# Mutating a nanobody against a bacterial STAS domain protein

The target was a bacterial STAS domain-containing protein.

Target sequence: MPEFSVTTEIRDQPRVVIVRTVGYIDDHAGEKIKKVVQALMEKGEKNFLFSFGGSPVINSTGIACLLEVCEEIGFSLQGKVAFCCLSKAIAEVFRMMGITSVYQIYDQEESALPGFSR

Starting nanobody, numbered sequentially along the chain: EVQLVESGGGLVQAGGFLRLSCELRGSTSSLYYTAWFRQAPGKEREFVAGMFSVGTYLEFVKGRFTISRDNAKSTVYLQMSSLKPEDTAIYFCARIDLDDVGYVLVVRAYWGRGTQVTVSS

Structure prediction before any mutation:
Amino acid sequence: MPEFSVTTEIRDQPRVVIVRTVGYIDDHAGEKIKKVVQALMEKGEKNFLFSFGGSPVINSTGIACLLEVCEEIGFSLQGKVAFCCLSKAIAEVFRMMGITSVYQIYDQEESALPGFSR
Amino acid sequence: EVQLVESGGGLVQAGGFLRLSCELRGSTSSLYYTAWFRQAPGKEREFVAGMFSVGTYLEFVKGRFTISRDNAKSTVYLQMSSLKPEDTAIYFCARIDLDDVGYVLVVRAYWGRGTQVTVSS
Repeated sequence: MPEFSVTTEIRDQPRVVIVRTVGYIDDHAGEKIKKVVQALMEKGEKNFLFSFGGSPVINSTGIACLLEVCEEIGFSLQGKVAFCCLSKAIAEVFRMMGITSVYQIYDQEESALPGFSR
Repeated sequence: EVQLVESGGGLVQAGGFLRLSCELRGSTSSLYYTAWFRQAPGKEREFVAGMFSVGTYLEFVKGRFTISRDNAKSTVYLQMSSLKPEDTAIYFCARIDLDDVGYVLVVRAYWGRGTQVTVSS
């Protein structure tokens, strides 16, 4: 069984960390994402794009964990969060919860990058 | 049966304060999300703030509106400060139950009737 994985890529102009996931996003996945994001925040990164193209399904505890991470980014030094490559199911749940009113949602990574520009 | 009863609305002068209450009756889930939405005349309903039954919260109108809860009273609050005329709207409490059935997330939404907030200049 493939395990959940998270990888990152740092882009410049604009400066943003792309967080790419593969697999089901539950509470265990959410904790792995949190640890990765917190480490990068400690190194000074403020801007995060969550790219969920490999993660078409999320559960309730995964959402709660993810929102905790997103709040932490926004609370520190006014960091920015966006999402891209959401499955239809995730996008609909995010819409119902009002998440799409707070964070920008993009179809693809490439379309999201200009959103982090000043 | 889930029922939501909003209260605390009214007429207030700009710069003023209000605290809206949403009493939650009935429950079908241990993890649920409560949110405040608002709708001004002629506009679509928009998200204001939300929080889980445990810990995590999300705010749209930063610095002026704070969501909180009192689990002993089964009540969620929206503390509104520095009110502006553009905050005039009907404020709705919503409860969104998130229920994990295998790999399927079932989402159910319940709405209150709303409470009017009017901010005069």

Every structure and binding outcome here comes from prediction, and none from experiment.

## Candidate 1

The starting nanobody, as first template, received aspartate in place of Tyr33 (CDR1), serine in place of Thr56 (CDR2) and glycine in place of Leu98 (CDR3). Tyr33 had lain against target Met97 and hydrogen-bonded to its backbone, Thr56 had touched target Leu67 and Glu68, and Leu98 target Ser60 and Met97.

The candidate ranked far lower. Asp33 and Gly98 lost hold of the target, Ser56 only grazed its Glu71, and the nanobody shifted. Uncovering the hydrophobic Met97 was probably costly.

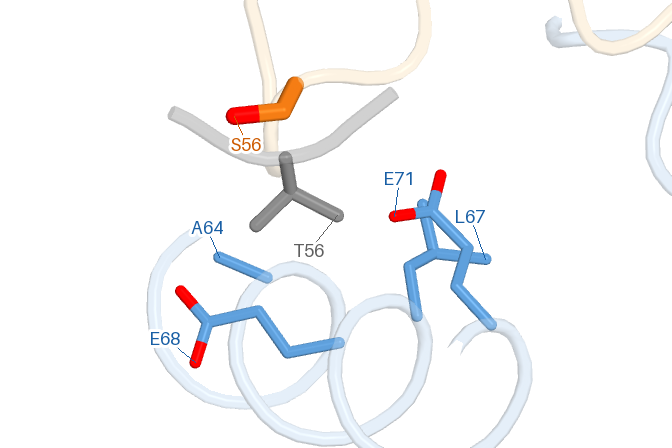
Serine in place of Thr56 near target Leu67, Glu68 and Glu71, with the old side chain gray, the new one orange and target residues blue. The close-ups each come from a single predicted structure, whose polar contacts are dashed; the discussion ignores those that don't recur across predictions.

## Candidate 2

Leucine went in place of Phe52 (CDR2), which had contacted target Ile63, Ala64, Leu67 and Met97. CDR3 took glutamate in place of Tyr103, beside target Tyr24, and leucine in place of Val107, against target Val93 and Met96.

The predicted effect was positive, and this became the template. Leu52 kept only Ala64 and Leu67, while the other two retained their partners. The leucines may have fitted these helical surfaces better, but no added contact explained the gain.

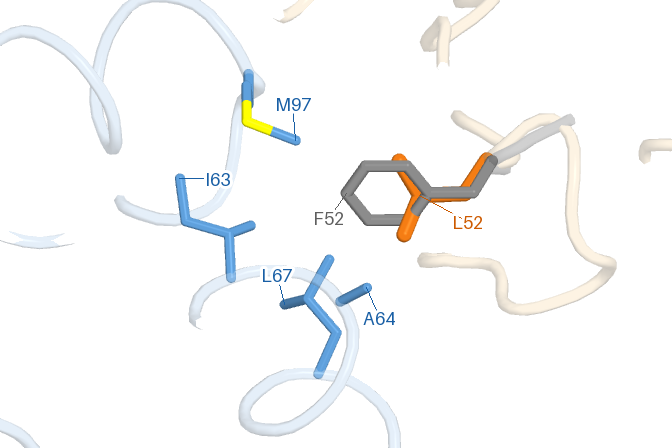
Leucine in place of Phe52, with target Ile63, Ala64, Leu67 and Met97.

## Candidate 3

This candidate carried tyrosine in place of Leu52 and serine in place of Thr56, both neighbors of target Leu67, and asparagine in place of Asp100, a CDR3 residue hydrogen-bonded to target Ser60.

It underperformed badly in silico. Asn100 preserved that bonding, and Tyr52 reached the target's Ser60 backbone, Ile63 and Met97. However, both Tyr52 and Ser56 let go of Leu67, whose burial may have mattered more.

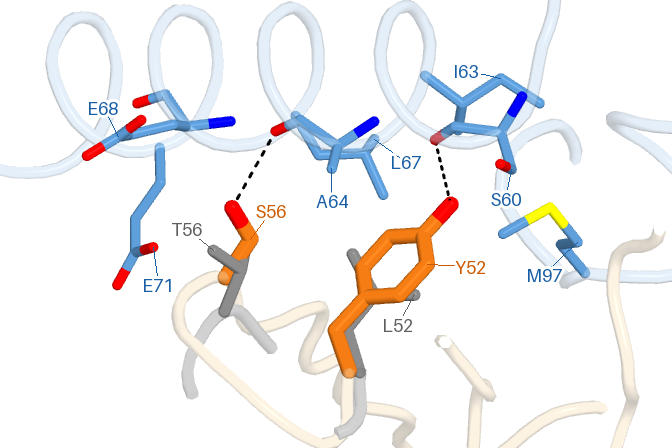
Tyrosine in place of Leu52 and serine in place of Thr56, with target Ser60, Ala64, Leu67 and Met97.

## Candidate 4

The mutations were arginine in place of Tyr33, proline in place of Tyr57 (CDR2) and isoleucine in place of Glu103. The old residues had touched target Met97, Glu71 and Tyr24, respectively.

The set was computed to be strongly unfavorable. Arg33 reproduced the backbone hydrogen bond and Ile103 stayed on Tyr24, but Pro57 nearly lost Glu71. A charge beside Met97, or a proline constraining CDR2, could have been responsible.

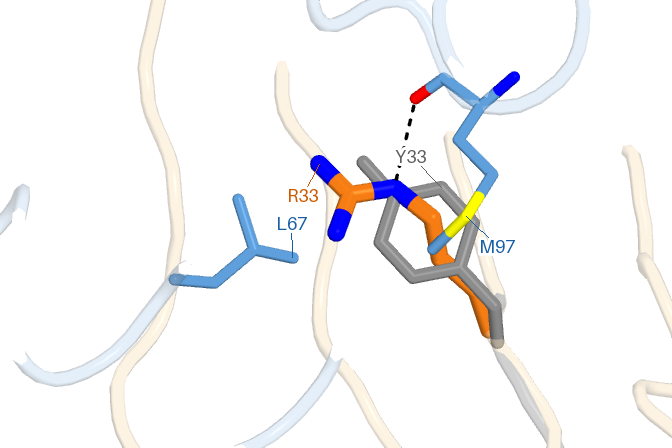
Arginine in place of Tyr33, with target Leu67 and Met97.

## Candidate 5

Valine was put in place of Leu58 (CDR2), which had nestled among target Leu67, Ile99 and Val102. CDR3 received leucine in place of Gly102, marginally touching target Tyr24, and tryptophan in place of Leu107, on target Val93 and Met96.

A large reduction in affinity was expected. Trp107 added target Glu92 and Leu102 found no partner, while Val58 retained only Leu67. Valine was probably too short for that hydrophobic cluster.

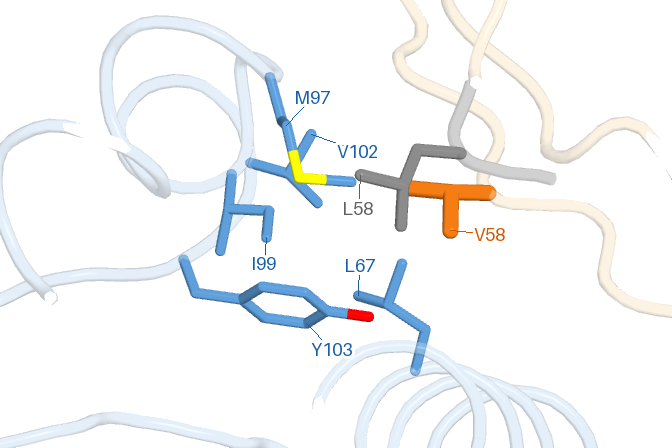
Valine in place of Leu58, with target Leu67, Ile99 and Val102.

## Candidate 6

Here phenylalanine stood in place of Leu31 (CDR1), a neighbor of target Ser60. In CDR3, aspartate stood in place of Ile96, which had skimmed target Met96 and Met97, and isoleucine in place of Leu105, which had covered target Asn59, Ser60 and Val93.

The ranking fell steeply. Yet Phe31 added target Thr61, and Ile105 formed a backbone hydrogen bond with target Ile58. Asp96 had no partner, and its charge near the methionines may have outweighed those gains.

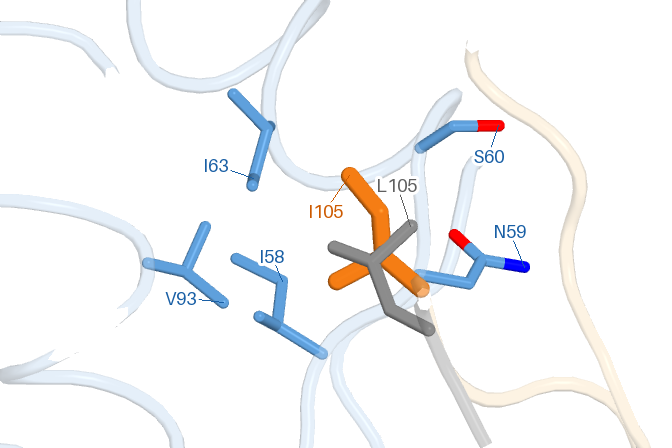
Isoleucine in place of Leu105, with target Ile58, Asn59, Ser60 and Val93.

## Candidate 7

Serine in place of Leu58 came with threonine in place of Ile96 and phenylalanine in place of Leu107. Leu58 had engaged the target's Leu67 cluster, and the other two had bordered its Met96.

The predicted effect was strongly negative. Phe107 kept its partners and Thr96 met target Met97, but Ser58 disengaged, the nanobody moved, and Tyr33 lost its hydrogen bond. This suggested that Leu58 helped hold the orientation.

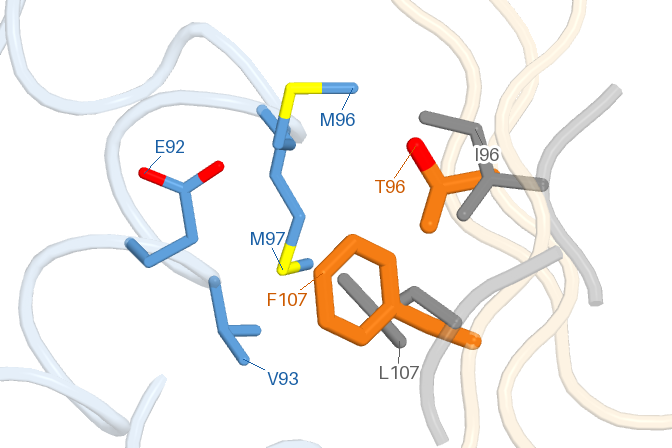
Phenylalanine in place of Leu107 and threonine in place of Ile96, with target Val93, Met96 and Met97.

## Candidate 8

Threonine went in place of Tyr57, which had leaned on target Glu71. CDR3 took isoleucine in place of Asp99, which had no lasting contact, and proline in place of Ala109, at the edge of target Met96.

This candidate outperformed the template in silico and replaced it. Thr57 hydrogen-bonded to Glu71, including through its own backbone, while Ile99 and Pro109 added no contact. Small polar threonine plausibly suited the carboxylate, and proline may have stiffened CDR3, though neither was tested alone.

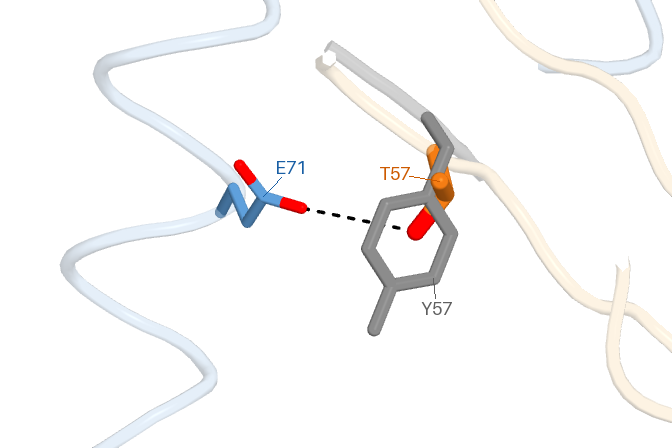
Threonine in place of Tyr57, with target Glu71.

## Candidate 9

Proline in place of Ser29 (CDR1) and threonine in place of Val54 (CDR2) altered residues with no persistent target contact. Arginine went in place of Glu103, beside target Tyr24.

The mutations were expected to enhance affinity, and all three entered the template. Arg103 kept Tyr24 and extended to target Met1, while Pro29 and Thr54 stayed clear. Arginine's reach may have helped, as might indirect effects on loop shape.

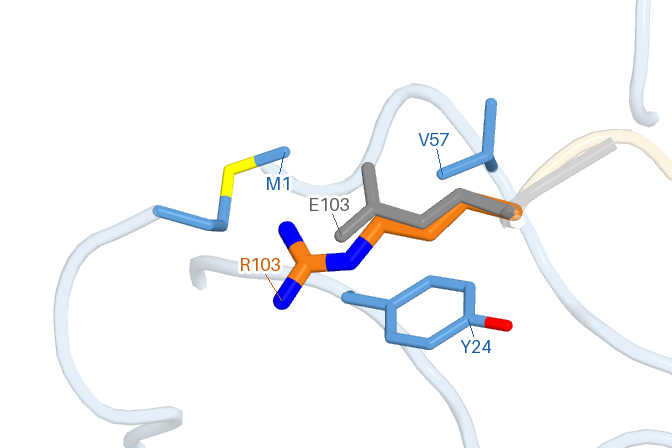
Arginine in place of Glu103, with target Met1, Tyr24 and Val57.

## Candidate 10

CDR2 received asparagine in place of Leu52, arginine in place of Leu58 and aspartate in place of Glu59. Both leucines had touched target Leu67, and Glu59 had brushed target Val102.

The result ranked far below the template. Arg58 formed a salt bridge with target Glu71 but gave up target Ile99, Asn52 disengaged, and Asp59 stayed marginal. The ion pair apparently could not repay the lost hydrophobic packing.

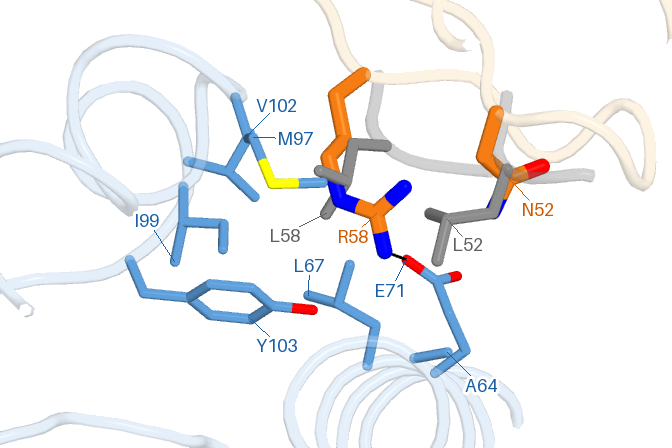
Arginine in place of Leu58 and asparagine in place of Leu52, with target Ala64, Leu67, Glu71 and Ile99.

## Candidate 11

CDR3 took arginine in place of Ile96 and methionine in place of Pro109, both near target Met96, and aspartate in place of Leu105, which had spanned target Asn59, Ser60 and Val93.

This was computed to be highly unfavorable. Met109 kept Met96 and Arg96 reached Val93, but Asp105 detached and the nanobody settled differently. Both new charges were probably ill suited to this largely nonpolar surface.

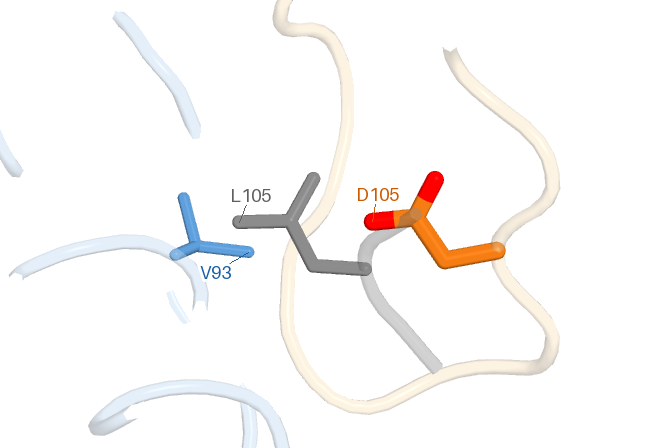
Aspartate in place of Leu105 near target Val93, with the old binder superimposed on the new pose.

## Candidate 12

Serine went in place of Thr56, now touching target Leu67 and Glu71, and phenylalanine in place of both Leu98 and Leu105, which had flanked target Ser60.

The candidate ranked lower. Ser56 hydrogen-bonded to Glu71 but left Leu67. Both rings kept the leucines' partners, and Phe105 added target Ile63. Their bulk may have crowded the loop, since binder Asp100 and Pro109 lost packing.

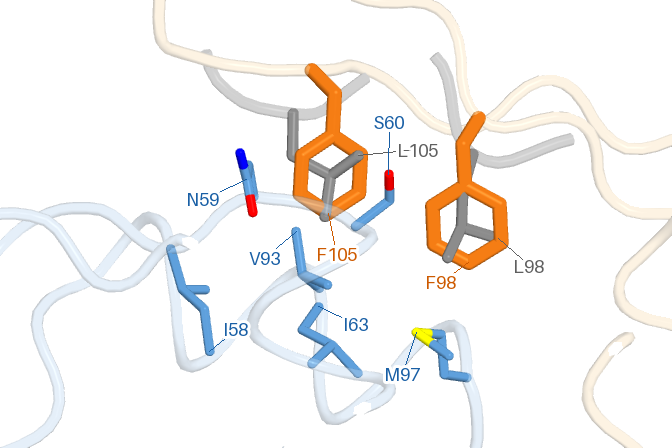
Phenylalanine in place of Leu105 and Leu98, with target Ser60, Ile63, Val93 and Met97.

## Candidate 13

This set comprised glutamate in place of Tyr33, alanine in place of Leu58 and histidine in place of Arg103. The originals had engaged the target's Met97, its Leu67 cluster, and its Met1 and Tyr24, respectively.

Predicted affinity dropped sharply. Glu33 lost the backbone hydrogen bond, Ala58 left the cluster, and His103 kept only Tyr24. Binder Leu52 and Thr56 also came off Leu67, suggesting a general loosening of CDR2.

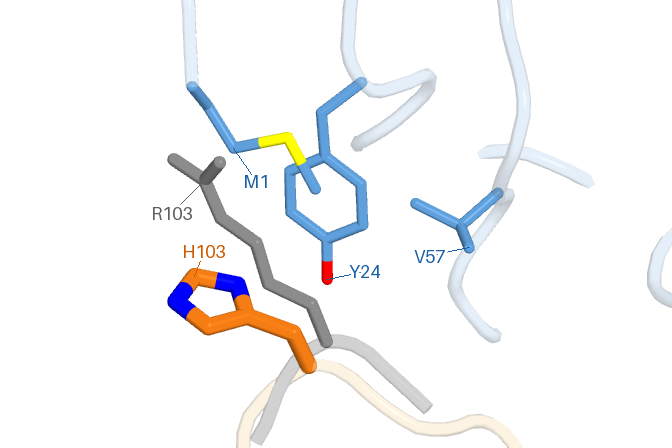
Histidine in place of Arg103, with target Met1, Tyr24 and Val57.

## Candidate 14

Phenylalanine in place of Tyr33 and lysine in place of Leu98 changed two neighbors of target Met97. Serine went in place of Thr56, by target Leu67 and Glu71.

The predicted effect was negative. Phe33 still touched Met97 but lacked the hydroxyl for bonding to its backbone, Lys98 lost target Ser60, and Ser56 again traded Leu67 for a hydrogen bond to Glu71. Any of these could have contributed.

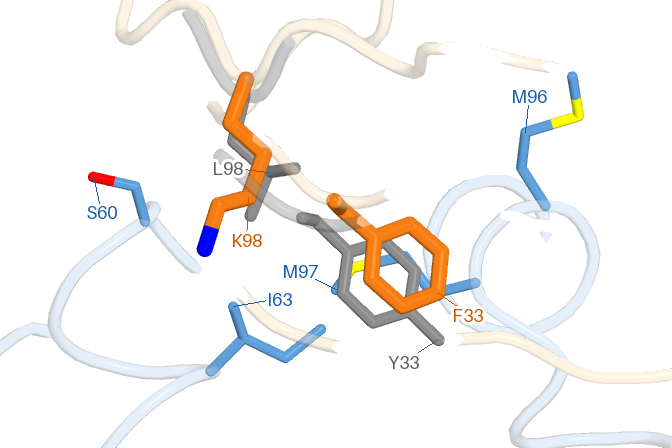
Lysine in place of Leu98 and phenylalanine in place of Tyr33, with target Ser60 and Met97.

## Candidate 15

Valine stood in place of Thr56, on target Leu67 and Glu71. CDR3 had isoleucine in place of Val101, which lacked a stable contact, and glycine in place of Arg103, on target Met1 and Tyr24.

The ranking was essentially unchanged, and the template was kept. Val56, shaped like threonine, held both partners and added target Glu68. Ile101 stayed free, Gly103 hydrogen-bonded to Tyr24 through its backbone, and binder Leu98 lost its packing. Gains and losses may have canceled.

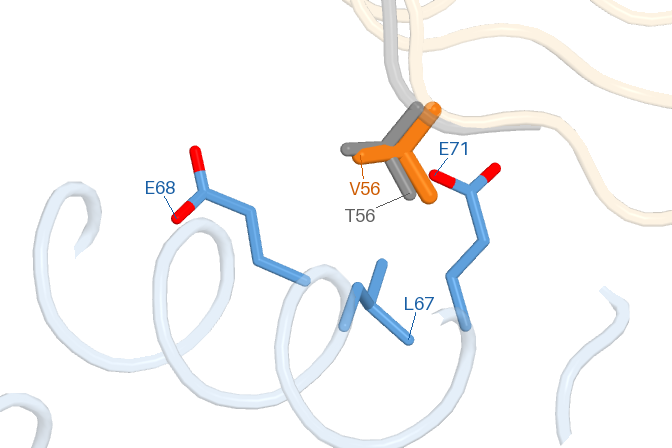
Valine in place of Thr56, with target Leu67, Glu68 and Glu71.

## Candidate 16

Arginine went in place of Tyr33 and methionine in place of Leu98, both on target Met97, with aspartate in place of Thr56, next to target Leu67 and Glu71.

The combination underperformed by a wide margin in silico. Met98 retained leucine's contacts, but Arg33 made no hydrogen bond this time. Asp56 disengaged, possibly repelled by target Glu68 and Glu71, and binder Leu52 lost its grip too.

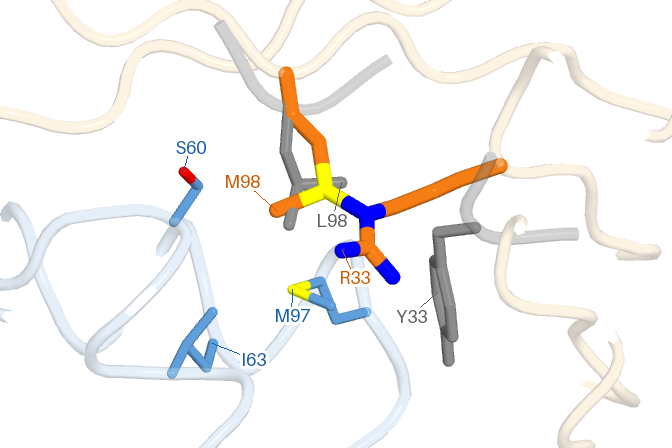
Methionine in place of Leu98 and arginine in place of Tyr33, with target Ser60, Ile63 and Met97.

## Candidate 17

The nanobody received proline in place of Tyr33, isoleucine in place of Leu58 and asparagine in place of Arg103, at sites facing target Met97, the Leu67 cluster and Tyr24, respectively.

It ranked much lower. Pro33 scarcely reached Met97, and Asn103 kept Tyr24 without target Met1. Ile58 held target Ile99 and Val102 but missed Leu67, so branching may have mattered there, although losing the tyrosine could explain the fall alone.

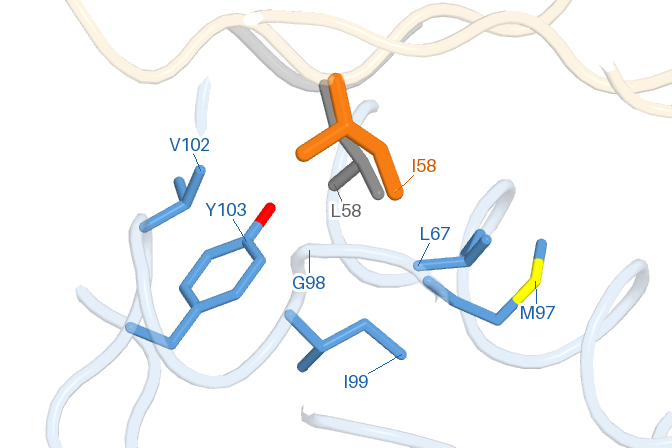
Isoleucine in place of Leu58, with target Leu67, Ile99 and Val102.

## Candidate 18

Glycine went in place of Leu52, which had touched target Ala64 and Leu67. Asparagine in place of Leu105 and methionine in place of Leu107 changed two residues covering target Val93.

These were computed to be unfavorable. Gly52 lost contact, Asn105 hydrogen-bonded to the target's Ile58 backbone, and Met107 lay against target Glu92 and Met96. Neither retained Val93, and the lost hydrophobic cover probably outweighed the new bond.

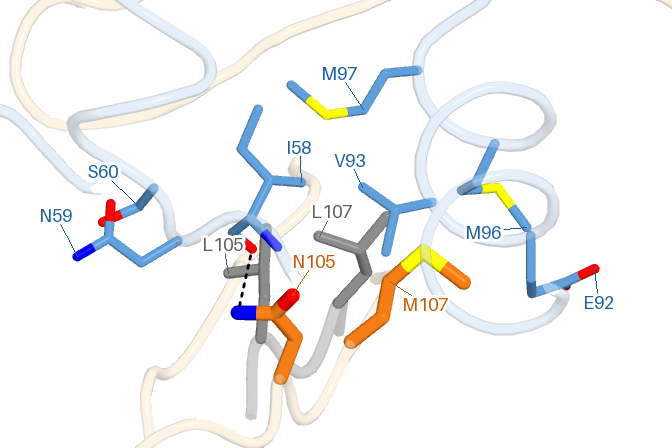
Asparagine in place of Leu105 and methionine in place of Leu107, with target Ile58, Glu92, Val93 and Met96.

## Candidate 19

Valine in place of Thr56 and glycine in place of Arg103 returned, at the sites facing target Glu71 and Tyr24. With them came asparagine in place of binder Ile99, which had no regular partner.

The predicted effect was neutral, so the template stood. Asn99 stayed off the target, and the contacts changed as in candidate 15. Binder positions 99 and 101 therefore seemed fairly tolerant.

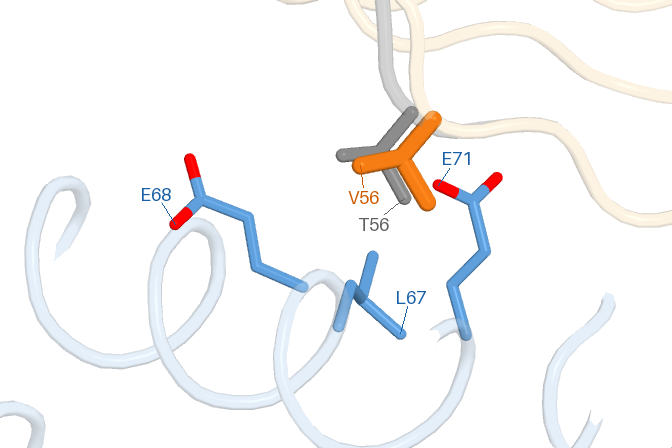
Valine in place of Thr56, shown with target Leu67, Glu68 and Glu71.

## What the predictions favored

Candidate 9 was the best overall, ranking far above the start with a confidently predicted interface. It carried Pro29, Leu52, Thr54, Thr57, Ile99, Arg103, Leu107 and Pro109, accumulated from candidates 2, 8 and 9.

Final sequence: EVQLVESGGGLVQAGGFLRLSCELRGSTPSLYYTAWFRQAPGKEREFVAGMLSTGTTLEFVKGRFTISRDNAKSTVYLQMSSLKPEDTAIYFCARIDLIDVGRVLVLRPYWGRGTQVTVSS

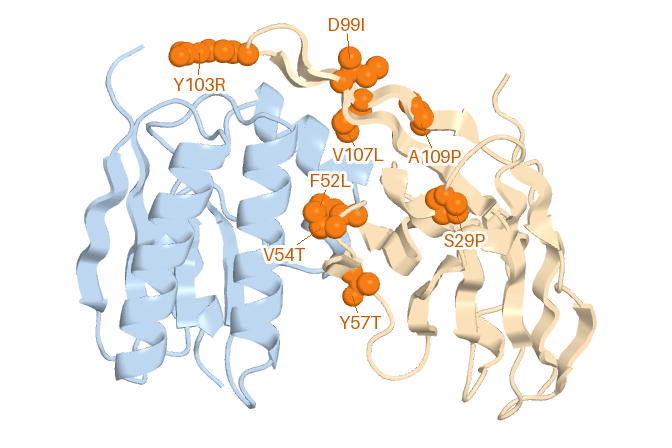
The final complex, with the target pale blue, the binder pale orange and side chains differing from the start as orange spheres.

Because mutations came in groups, each preference remained an inference. The predictions favored hydrophobic cover of the target's helical face: binder Leu52 on Ala64 and Leu67, Leu58 among Leu67, Ile99 and Val102, and Leu98, Leu105 and Leu107 across Ser60, Val93, Met96 and Met97. Framework Phe47 and Phe60, never mutated, completed the surface near target Ser101.

The favored polar contacts joined binder Tyr33 to the target's Met97 backbone, Asp100 to target Ser60, and Thr57 to target Glu71. Binder position 56 suited a small branched residue, threonine or valine, while position 103 accepted arginine or, alongside Val56, glycine.

The predictions argued against replacing Tyr33 or Leu58, as every candidate that did so ranked lower. They also disfavored charges at binder positions 96 and 105, serine or aspartate at 56, aromatic rings in place of the interface leucines, and new polar contacts made at the expense of hydrophobic packing.